# Substitutions in a helical minibinder against a bacterial Rieske protein

A loop tryptophan, flanked by a methionine and a histidine, was the most distinctive residue of this site on a bacterial Rieske (2Fe-2S) protein. All structures and outcomes described here were computed, with each modelled complex judged at its interface, and none was measured.

Target sequence: MQMLQTSSSPMRVKLCTLDQAPQPGKGAAVRSEDGRHWALFNVDGTFHLCEDRCPHMDCPIHDGIVHRGVVTCMWHQWQFDLATGECLLSEHIRLTKHPTSIDNGIIYANLP

Starting binder, 79 residues: RTFLEYILEEYGEVKENGSPRLRRLFRRYMRRFNRQMRLAREIKEDPNPSEEKWEKLERSLRRLNRAEDRFFREVEREQ

Modelled complex:
Amino acid sequence: MQMLQTSSSPMRVKLCTLDQAPQPGKGAAVRSEDGRHWALFNVDGTFHLCEDRCPHMDCPIHDGIVHRGVVTCMWHQWQFDLATGECLLSEHIRLTKHPTSIDNGIIYANLP
Amino acid sequence: RTFLEYILEEYGEVKENGSPRLRRLFRRYMRRFNRQMRLAREIKEDPNPSEEKWEKLERSLRRLNRAEDRFFREVEREQ
Repeated sequence: MQMLQTSSSPMRVKLCTLDQAPQPGKGAAVRSEDGRHWALFNVDGTFHLCEDRCPHMDCPIHDGIVHRGVVTCMWHQWQFDLATGECLLSEHIRLTKHPTSIDNGIIYANLP
Repeated sequence: RTFLEYILEEYGEVKENGSPRLRRLFRRYMRRFNRQMRLAREIKEDPNPSEEKWEKLERSLRRLNRAEDRFFREVEREQ
């Protein structure tokens, strides 16, 4: 007999270990085990993940300066709220964010 | 290419050949952009920037955004 199970769970993809993660107040480029490139930010121990691409000019966002949960892009100086992904200058532009989880000292991206 | 390189490629002729108003707005925009970049680099290179430095960066960014808006509105108006 086969148990009916719906397997629509989000996919978890390994990003990095906690030892490799950015320190509080910093961001880093992270390559997940499936080869994709991300920007991972640490805001007071909370990790925020987005695509490593500023929506304005398609430049990296991982090296942006972070203050009070806001990242400032070093290329064009636009600012984004890391919790929501929203641009502080335009309600129509946002970072593409995904949730994270931590399991056994490993940080995962939770992808749809 | 950098954002500055993009702006100079697309609008660099304004500096020499734009209307007097458009030239003035472009110069102000470029001055504020250059100041913003200096402040941002100073913060990036500082391991523990003071709140005063952060406040200066925020004020500079607001002025840059206004200068940018005024310049691009004038570009659009003159087209």

The binder's first helix met the target's loops at Met57 and His76, beside that tryptophan, Trp75. Its second helix crossed target Gln77, Met74, Ile65 and Asp63, and its third reached Ile65, His67, Arg68, Gln79 and Leu89. A script chose the substitutions, and each variant was compared with the parent, the best design up to that point. Substituted residues always belong to the binder, and the residues they touch to the target.

## Phenylalanine 33 to glutamine, lysine 44 to arginine

Both positions lay in the second helix. Phe33 grazed Trp75, while Lys44 hydrogen-bonded to the Asp63 backbone and lay against Asp63, Ile65 and Met74. Carrying these substitutions, the binder was predicted to attach far less firmly. It could not be placed reliably, so contacts offered no explanation.

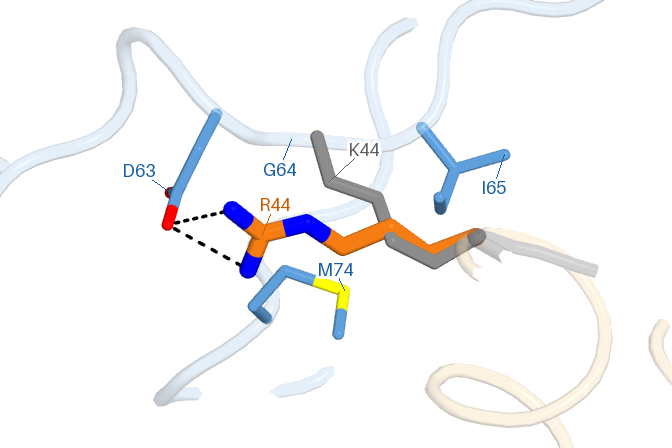
Lysine 44 to arginine near target Asp63, Ile65 and Met74, with the old side chain gray, the new one orange and target residues blue. The close-ups each come from a single predicted structure, whose polar contacts are dashed; only those that persist from model to model count as bonds in the text.

## Glutamine 36 to arginine, isoleucine 43 to valine

In the same helix, Gln36 lay against Gln77 and hydrogen-bonded to it, and Ile43 rested on Ile65. If this pair was introduced, binding was expected to weaken. Both replacements kept those contacts, although binder Thr2 lost Trp75. Valine may have covered Ile65 less fully, or arginine may have fitted less well.

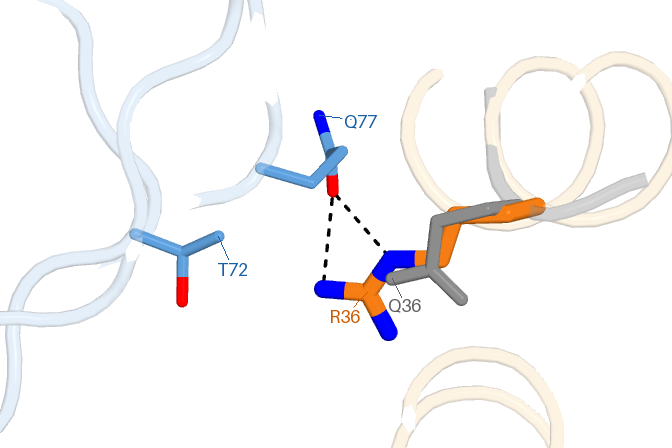
Glutamine 36 to arginine near target Thr72 and Gln77.

## Isoleucine 43 to valine, leucine 61 to tyrosine

Ile43 touched Ile65, and Leu61, in the third helix, touched Gln79. When both were replaced, modelled binding weakened sharply. No dependable binding position emerged, leaving the cause open.

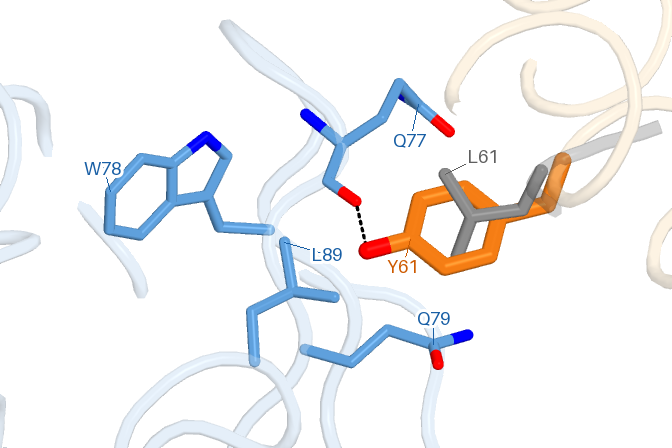
Leucine 61 to tyrosine near target Gln77, Gln79 and Leu89.

## Phenylalanine 33 to tryptophan, glutamate 58 to leucine

Phe33 only brushed Trp75, as third-helix Glu58 did Gln79. With these substitutions, the binder was predicted to hold much less firmly. Its placement became uncertain, which the light original contacts did not explain.

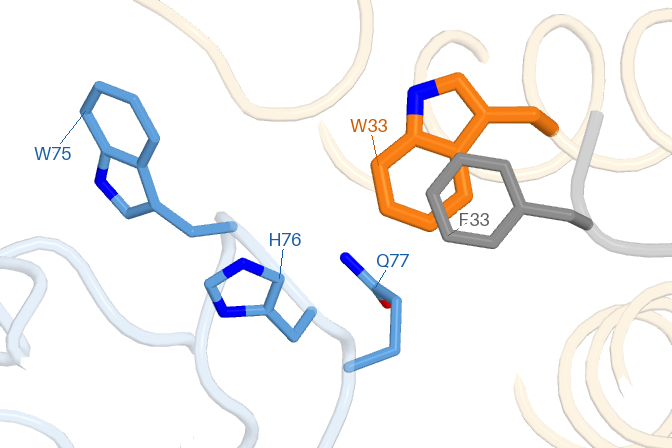
Phenylalanine 33 to tryptophan near target Trp75, His76 and Gln77.

## Threonine 2 to serine, asparagine 34 to arginine

Thr2, in the opening loop, leaned on Trp75, while Asn34, in the second helix, had no lasting target contact. If these changes were made, binding was predicted to improve, and this variant became the parent. Ser2 only skimmed Trp75 and Arg34 made no stable contact, so the interface did not explain the gain. Arginine favors helices more than asparagine does and may have steadied the binder.

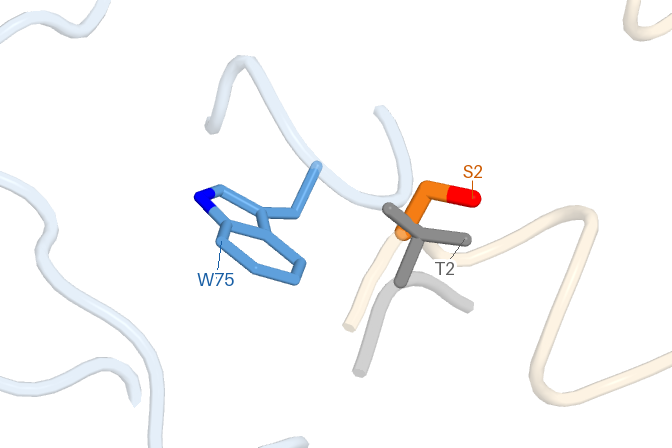
Threonine 2 to serine near target Trp75.

## Phenylalanine 3 to leucine, lysine 44 to arginine

Phe3, in the first helix, sat against His76, and Lys44 bridged Asp63, Ile65 and Met74. When these substitutions were applied, predicted binding fell steeply, and the model found no convincing arrangement. Both Arg44 variants had now fared this way, suggesting that its broad guanidinium group fitted poorly, although each had another substitution too.

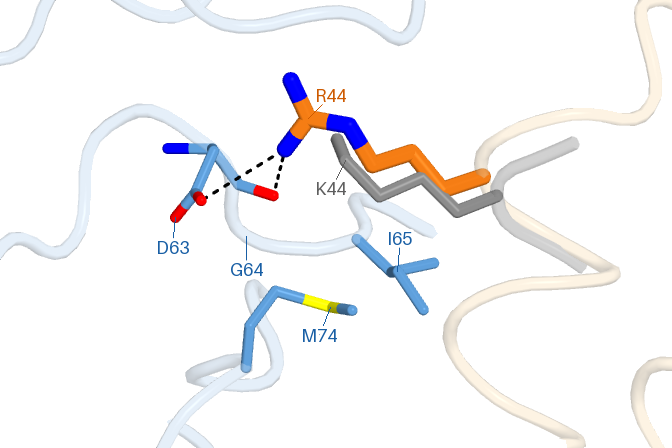
Lysine 44 to arginine near target Asp63, Gly64, Ile65 and Met74.

## Glutamine 36 to alanine, lysine 44 to glutamine

Gln36 hydrogen-bonded to Gln77, and Lys44 to the Asp63 backbone. Carrying this pair, the binder was expected to attach less firmly. Gln44 kept the backbone bond and the contacts with Ile65 and Met74, but no longer lay against Asp63. Ala36 hardly reached Gln77, which also lost binder Met37 while gaining binder Phe33 and Leu64. The missing hydrogen bond at position 36 was the likelier cost.

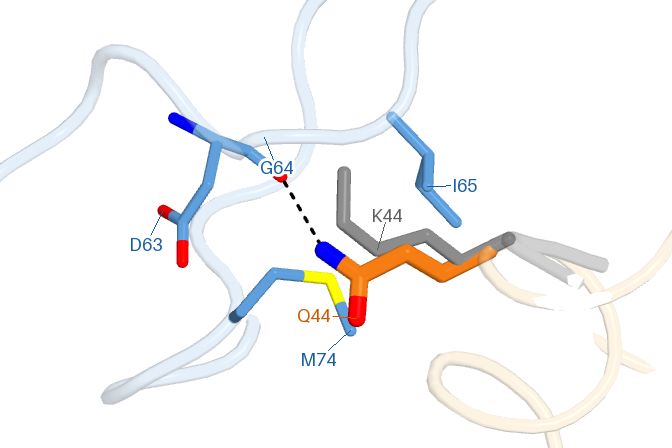
Lysine 44 to glutamine near target Asp63, Ile65 and Met74.

## Arginine 1 to asparagine, methionine 37 to lysine

Arg1, at the chain's tip, grazed Trp75, and second-helix Met37 rested on Gln77. If both were exchanged, binding was predicted to weaken greatly. Asn1 remained marginal, while Lys37 traded the Gln77 contact for a hydrogen bond to the Met74 backbone. That bond probably could not repay the cost of putting a charge where a nonpolar side chain had fitted.

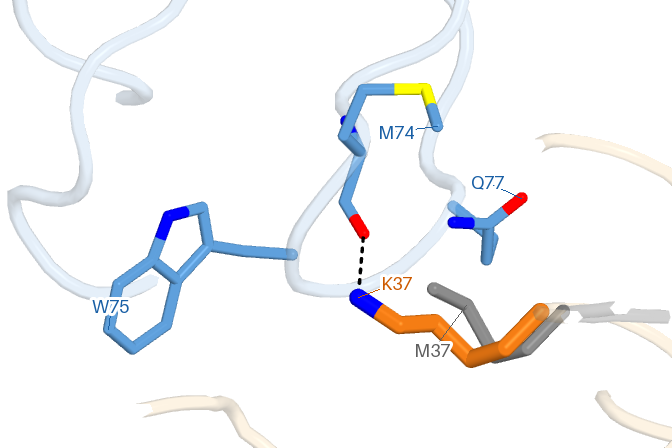
Methionine 37 to lysine near target Met74, Trp75 and Gln77.

## Tryptophan 54 to phenylalanine, glutamate 68 to phenylalanine

In the third helix, Trp54 covered Ile65 and His67, and Glu68 lightly touched Trp78. When these changes were applied, the computed interaction weakened. Phe54 kept both partners, but Phe68 found no lasting one. Binder Glu51 gained a hydrogen bond to His67 and binder Leu57 settled on Ile65, while Lys44 stopped lying against Asp63. The smaller ring at 54 or the lost polar group at 68 could have been responsible.

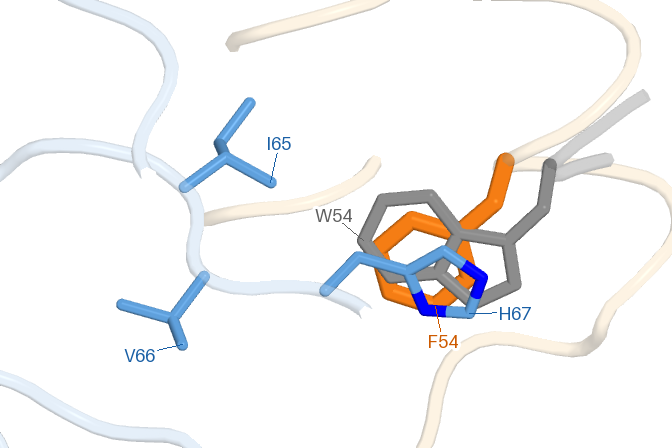
Tryptophan 54 to phenylalanine near target Ile65, Val66 and His67.

## Glutamine 36 to isoleucine, glutamate 68 to arginine

Gln36 bonded to Gln77, and Glu68 skimmed Trp78. With this pair, the binder was predicted to attach far less firmly, and it had no trustworthy placement. Isoleucine's side chain cannot hydrogen-bond and arginine reversed a charge, so either was a plausible cause.

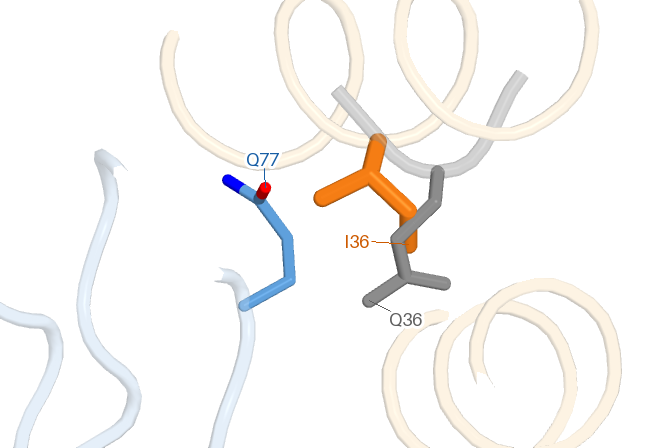
Glutamine 36 to isoleucine near target Gln77.

## Arginine 1 to methionine, lysine 44 to glutamine

Arg1 brushed Trp75, and Lys44 spanned Asp63, Ile65 and Met74. If these substitutions were introduced, binding was expected to stay about the same, and the parent was retained. Met1 stayed peripheral, and Gln44 again kept the Asp63 backbone bond while touching Ile65 and Met74. Binder Glu51 bonded to His67, and binder Trp54 reached Val66. Position 44 apparently did not need a positive charge.

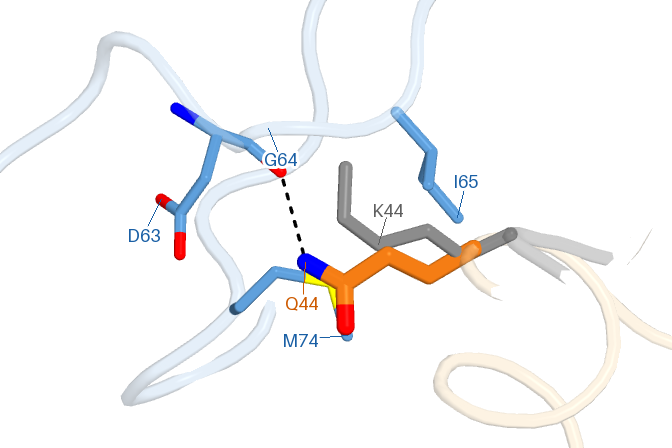
Lysine 44 to glutamine near target Asp63, Gly64, Ile65 and Met74.

## Lysine 44 to glutamine, leucine 57 to tyrosine

Lys44 held its usual partners, while third-helix Leu57 only just reached Ile65. When this pair was applied, predicted binding strengthened, and the variant became the parent. Gln44 behaved as before, and Tyr57 lay on Ile65 and hydrogen-bonded to Thr72. Elsewhere on the binder, Phe3 gained Trp75, Met37 gained Met74, and Glu58 bonded to His67.

Tyrosine suited this strand surface, offering a ring to a nonpolar neighbor and a hydroxyl to a polar one. Since earlier Gln44 variants had brought no gain, Tyr57 was the likelier contributor, although it was never tested alone.

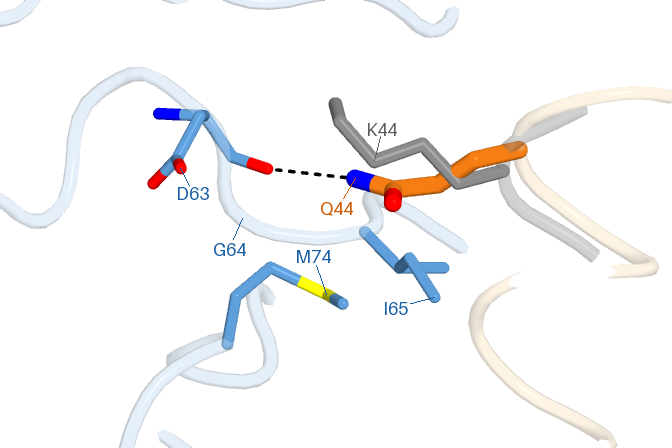
Lysine 44 to glutamine beside target Asp63, Ile65 and Met74.

## Phenylalanine 33 to tyrosine, asparagine 65 to histidine

Phe33 now rested on His76, and third-helix Asn65 on Leu89. Carrying these changes, the binder was predicted to attach with about equal firmness, so the parent stood. Tyr33 bonded to the Trp75 backbone, while His65 bonded to the Gln77 backbone and touched Gln79 and Leu89. Binder Tyr57 lost its bond to Thr72, so gains and losses may have cancelled.

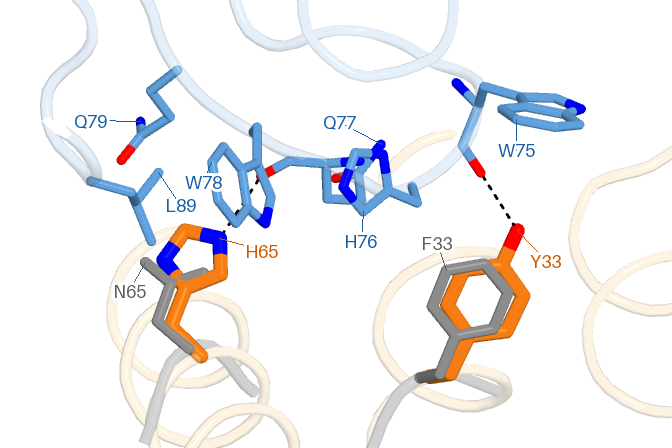
Asparagine 65 to histidine and phenylalanine 33 to tyrosine near target Trp75, His76, Gln77, Gln79 and Leu89.

## Arginine 1 to leucine, phenylalanine 33 to tyrosine

Arg1 grazed Trp75, and Phe33 lay against His76. If both were replaced, modelled binding weakened. Leu1 made only glancing contact, and Tyr33 kept His76 while adding the Trp75 backbone bond. These contacts did not account for the decline.

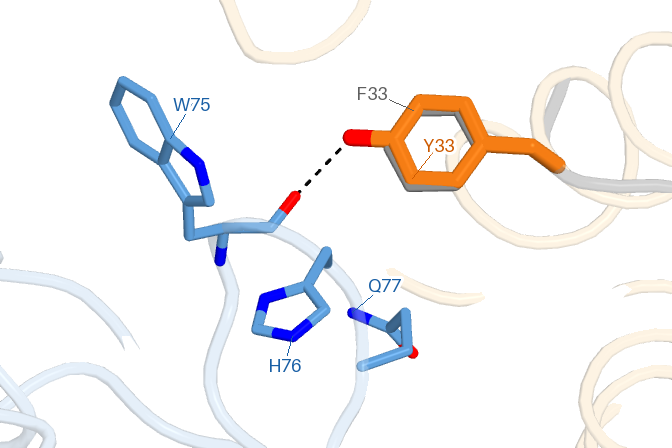
Phenylalanine 33 to tyrosine near target Trp75, His76 and Gln77.

## Tyrosine 6 to phenylalanine, phenylalanine 33 to tyrosine

Tyr6, in the first helix, touched Met57, and Phe33 touched His76. When these substitutions were applied, the interaction was expected to weaken. Phe6 contacted Met57 and Trp75, while Tyr33 bonded to the Trp75 backbone but left His76. None of the Tyr33 variants had improved on the parent, perhaps because taking the hydroxyl out of water cost at least as much as its bond returned.

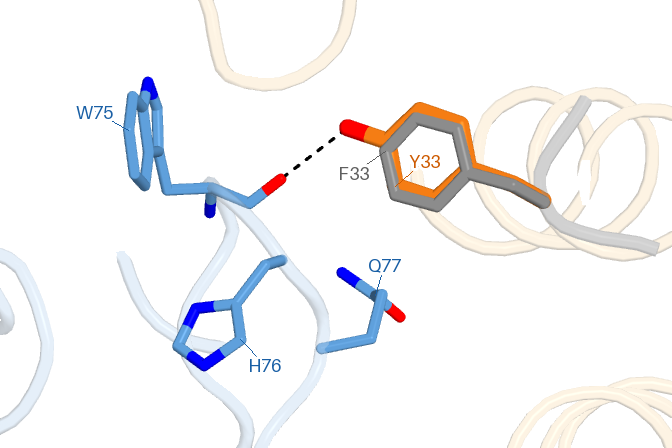
Phenylalanine 33 to tyrosine beside target Trp75, His76 and Gln77.

## Arginine 1 to methionine, glutamate 68 to methionine

Arg1 still skimmed Trp75, whereas Glu68 now hydrogen-bonded to His76 and Trp78 and lay against the latter. Carrying this pair, the binder was predicted to hold far less firmly. Met1 had no stable partner, and Met68 touched Leu89 instead. Binder Phe3 lost Trp75 and binder Met37 lost Met74, although Phe33 gained Gln77. Met1 had appeared in a neutral variant earlier, so losing the carboxylate's bonds was the likelier cause.

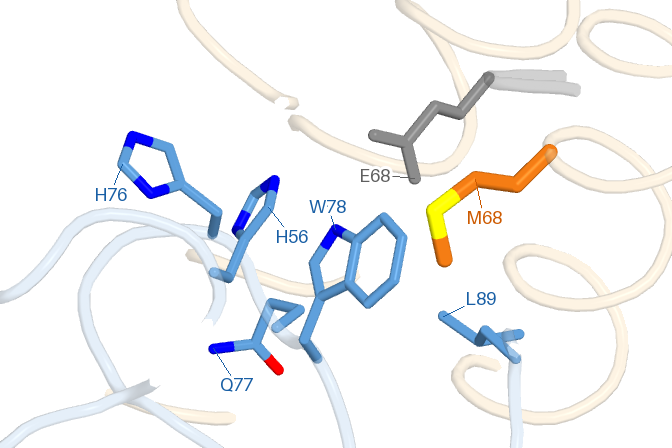
Glutamate 68 to methionine near target His76, Trp78 and Leu89.

## Asparagine 65 to histidine, valine 75 to leucine

Asn65 touched Leu89, while Val75, further along the binder's third helix, had no regular target contact. If these changes were introduced, binding was predicted to improve, and this variant became the parent. His65 again bonded to the Gln77 backbone and lay against Gln79 and Leu89, and Leu75 stayed off the interface. Histidine's ring probably helped by combining a polar nitrogen with a flat surface, a benefit that Tyr33 may have masked earlier. Leucine may also have stabilized the helix.

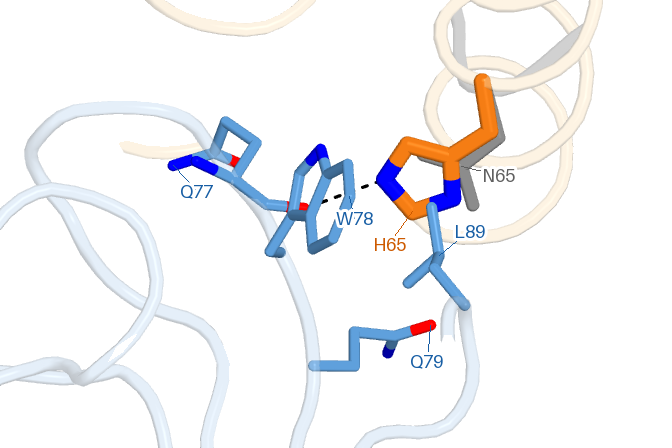
Asparagine 65 to histidine near target Gln77, Gln79 and Leu89.

## Tyrosine 6 to phenylalanine, tyrosine 57 to aspartate

Tyr6 rested on Met57 and Trp75, and Tyr57 covered Ile65 while bonding to Thr72. When both were replaced, predicted binding dropped sharply, and the binder could not be positioned reliably. A short, charged aspartate was probably a poor neighbor for Ile65, although Phe6 may have contributed.

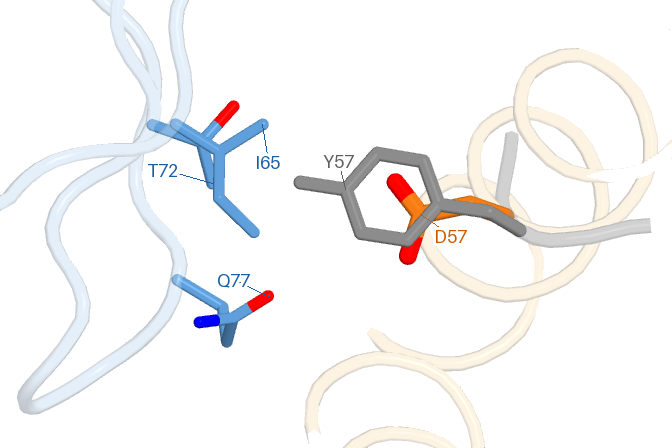
Tyrosine 57 to aspartate near target Ile65, Thr72 and Gln77, with the variant superimposed on the parent's pose.

## Tyrosine 6 to phenylalanine, leucine 61 to tyrosine

Tyr6 touched Met57 and Trp75, and Leu61 touched Gln77 and Gln79. With this pair, the binder was expected to attach much less firmly. Phe6 kept its partners and Tyr61 added Leu89, but binder His65 lost Gln79 and binder Glu68 no longer lay against Trp78. The larger ring may have crowded its neighbors, which would fit the earlier Tyr61 variant, though every Phe6 variant had also fared poorly.

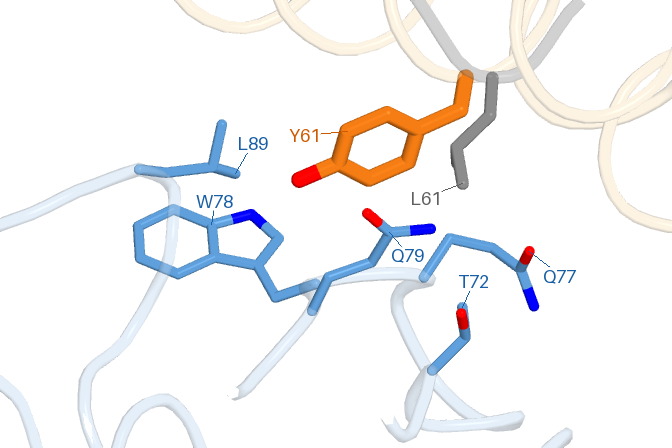
Leucine 61 to tyrosine near target Gln77, Trp78, Gln79 and Leu89.

## The best design and what the predictions favored

The best design was the parent that introduced His65 and Leu75, having inherited Ser2, Arg34, Gln44 and Tyr57. It was predicted to bind far better than the starting design, with a confidently modelled interface.

Final sequence: RSFLEYILEEYGEVKENGSPRLRRLFRRYMRRFRRQMRLAREIQEDPNPSEEKWEKYERSLRRLHRAEDRFFRELEREQ

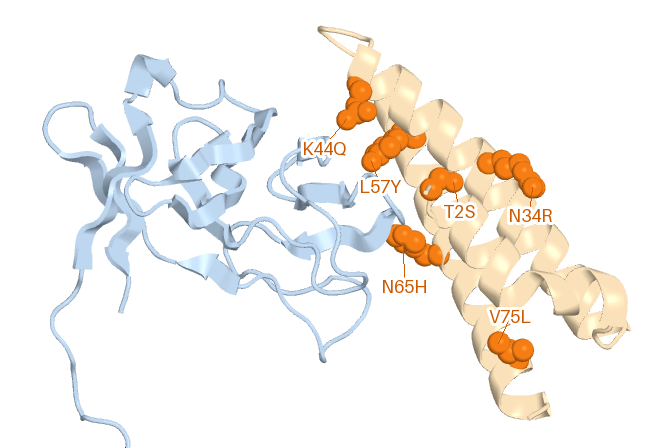
The whole final complex, with the target pale blue, the binder pale orange and side chains that differ from the start as orange spheres.

Because substitutions came in pairs, preferences at single positions remained inferences. Over the target's Met57, Trp75 and His76, the predictions favored aromatic binder residues: Phe3, Tyr6 and Phe33. Around target Ile65 and Met74, they favored nonpolar cover from Met37, Ala40, Ile43 and Trp54, with Tyr57 adding a bond to target Thr72. Either glutamine or lysine at binder position 44 supplied the bond to the target's Asp63 backbone, and binder Glu51, never varied, formed a salt bridge with target Arg68.

Along the target strand from Gln77 to Gln79, the predictions favored hydrogen-bonding side chains, namely binder Gln36, His65 and Glu68, beside the compact Leu61 and Leu64. They disfavored variants that replaced Gln36, Glu68 or Phe33, put a charge at 37 or 57, placed arginine at 44 or tyrosine at 61, removed the hydroxyl of Tyr6, or shrank Phe3, Ile43 or Trp54. An extra hydrogen bond alone did not ensure a predicted gain, and the favored interface paired such bonds with close nonpolar contact.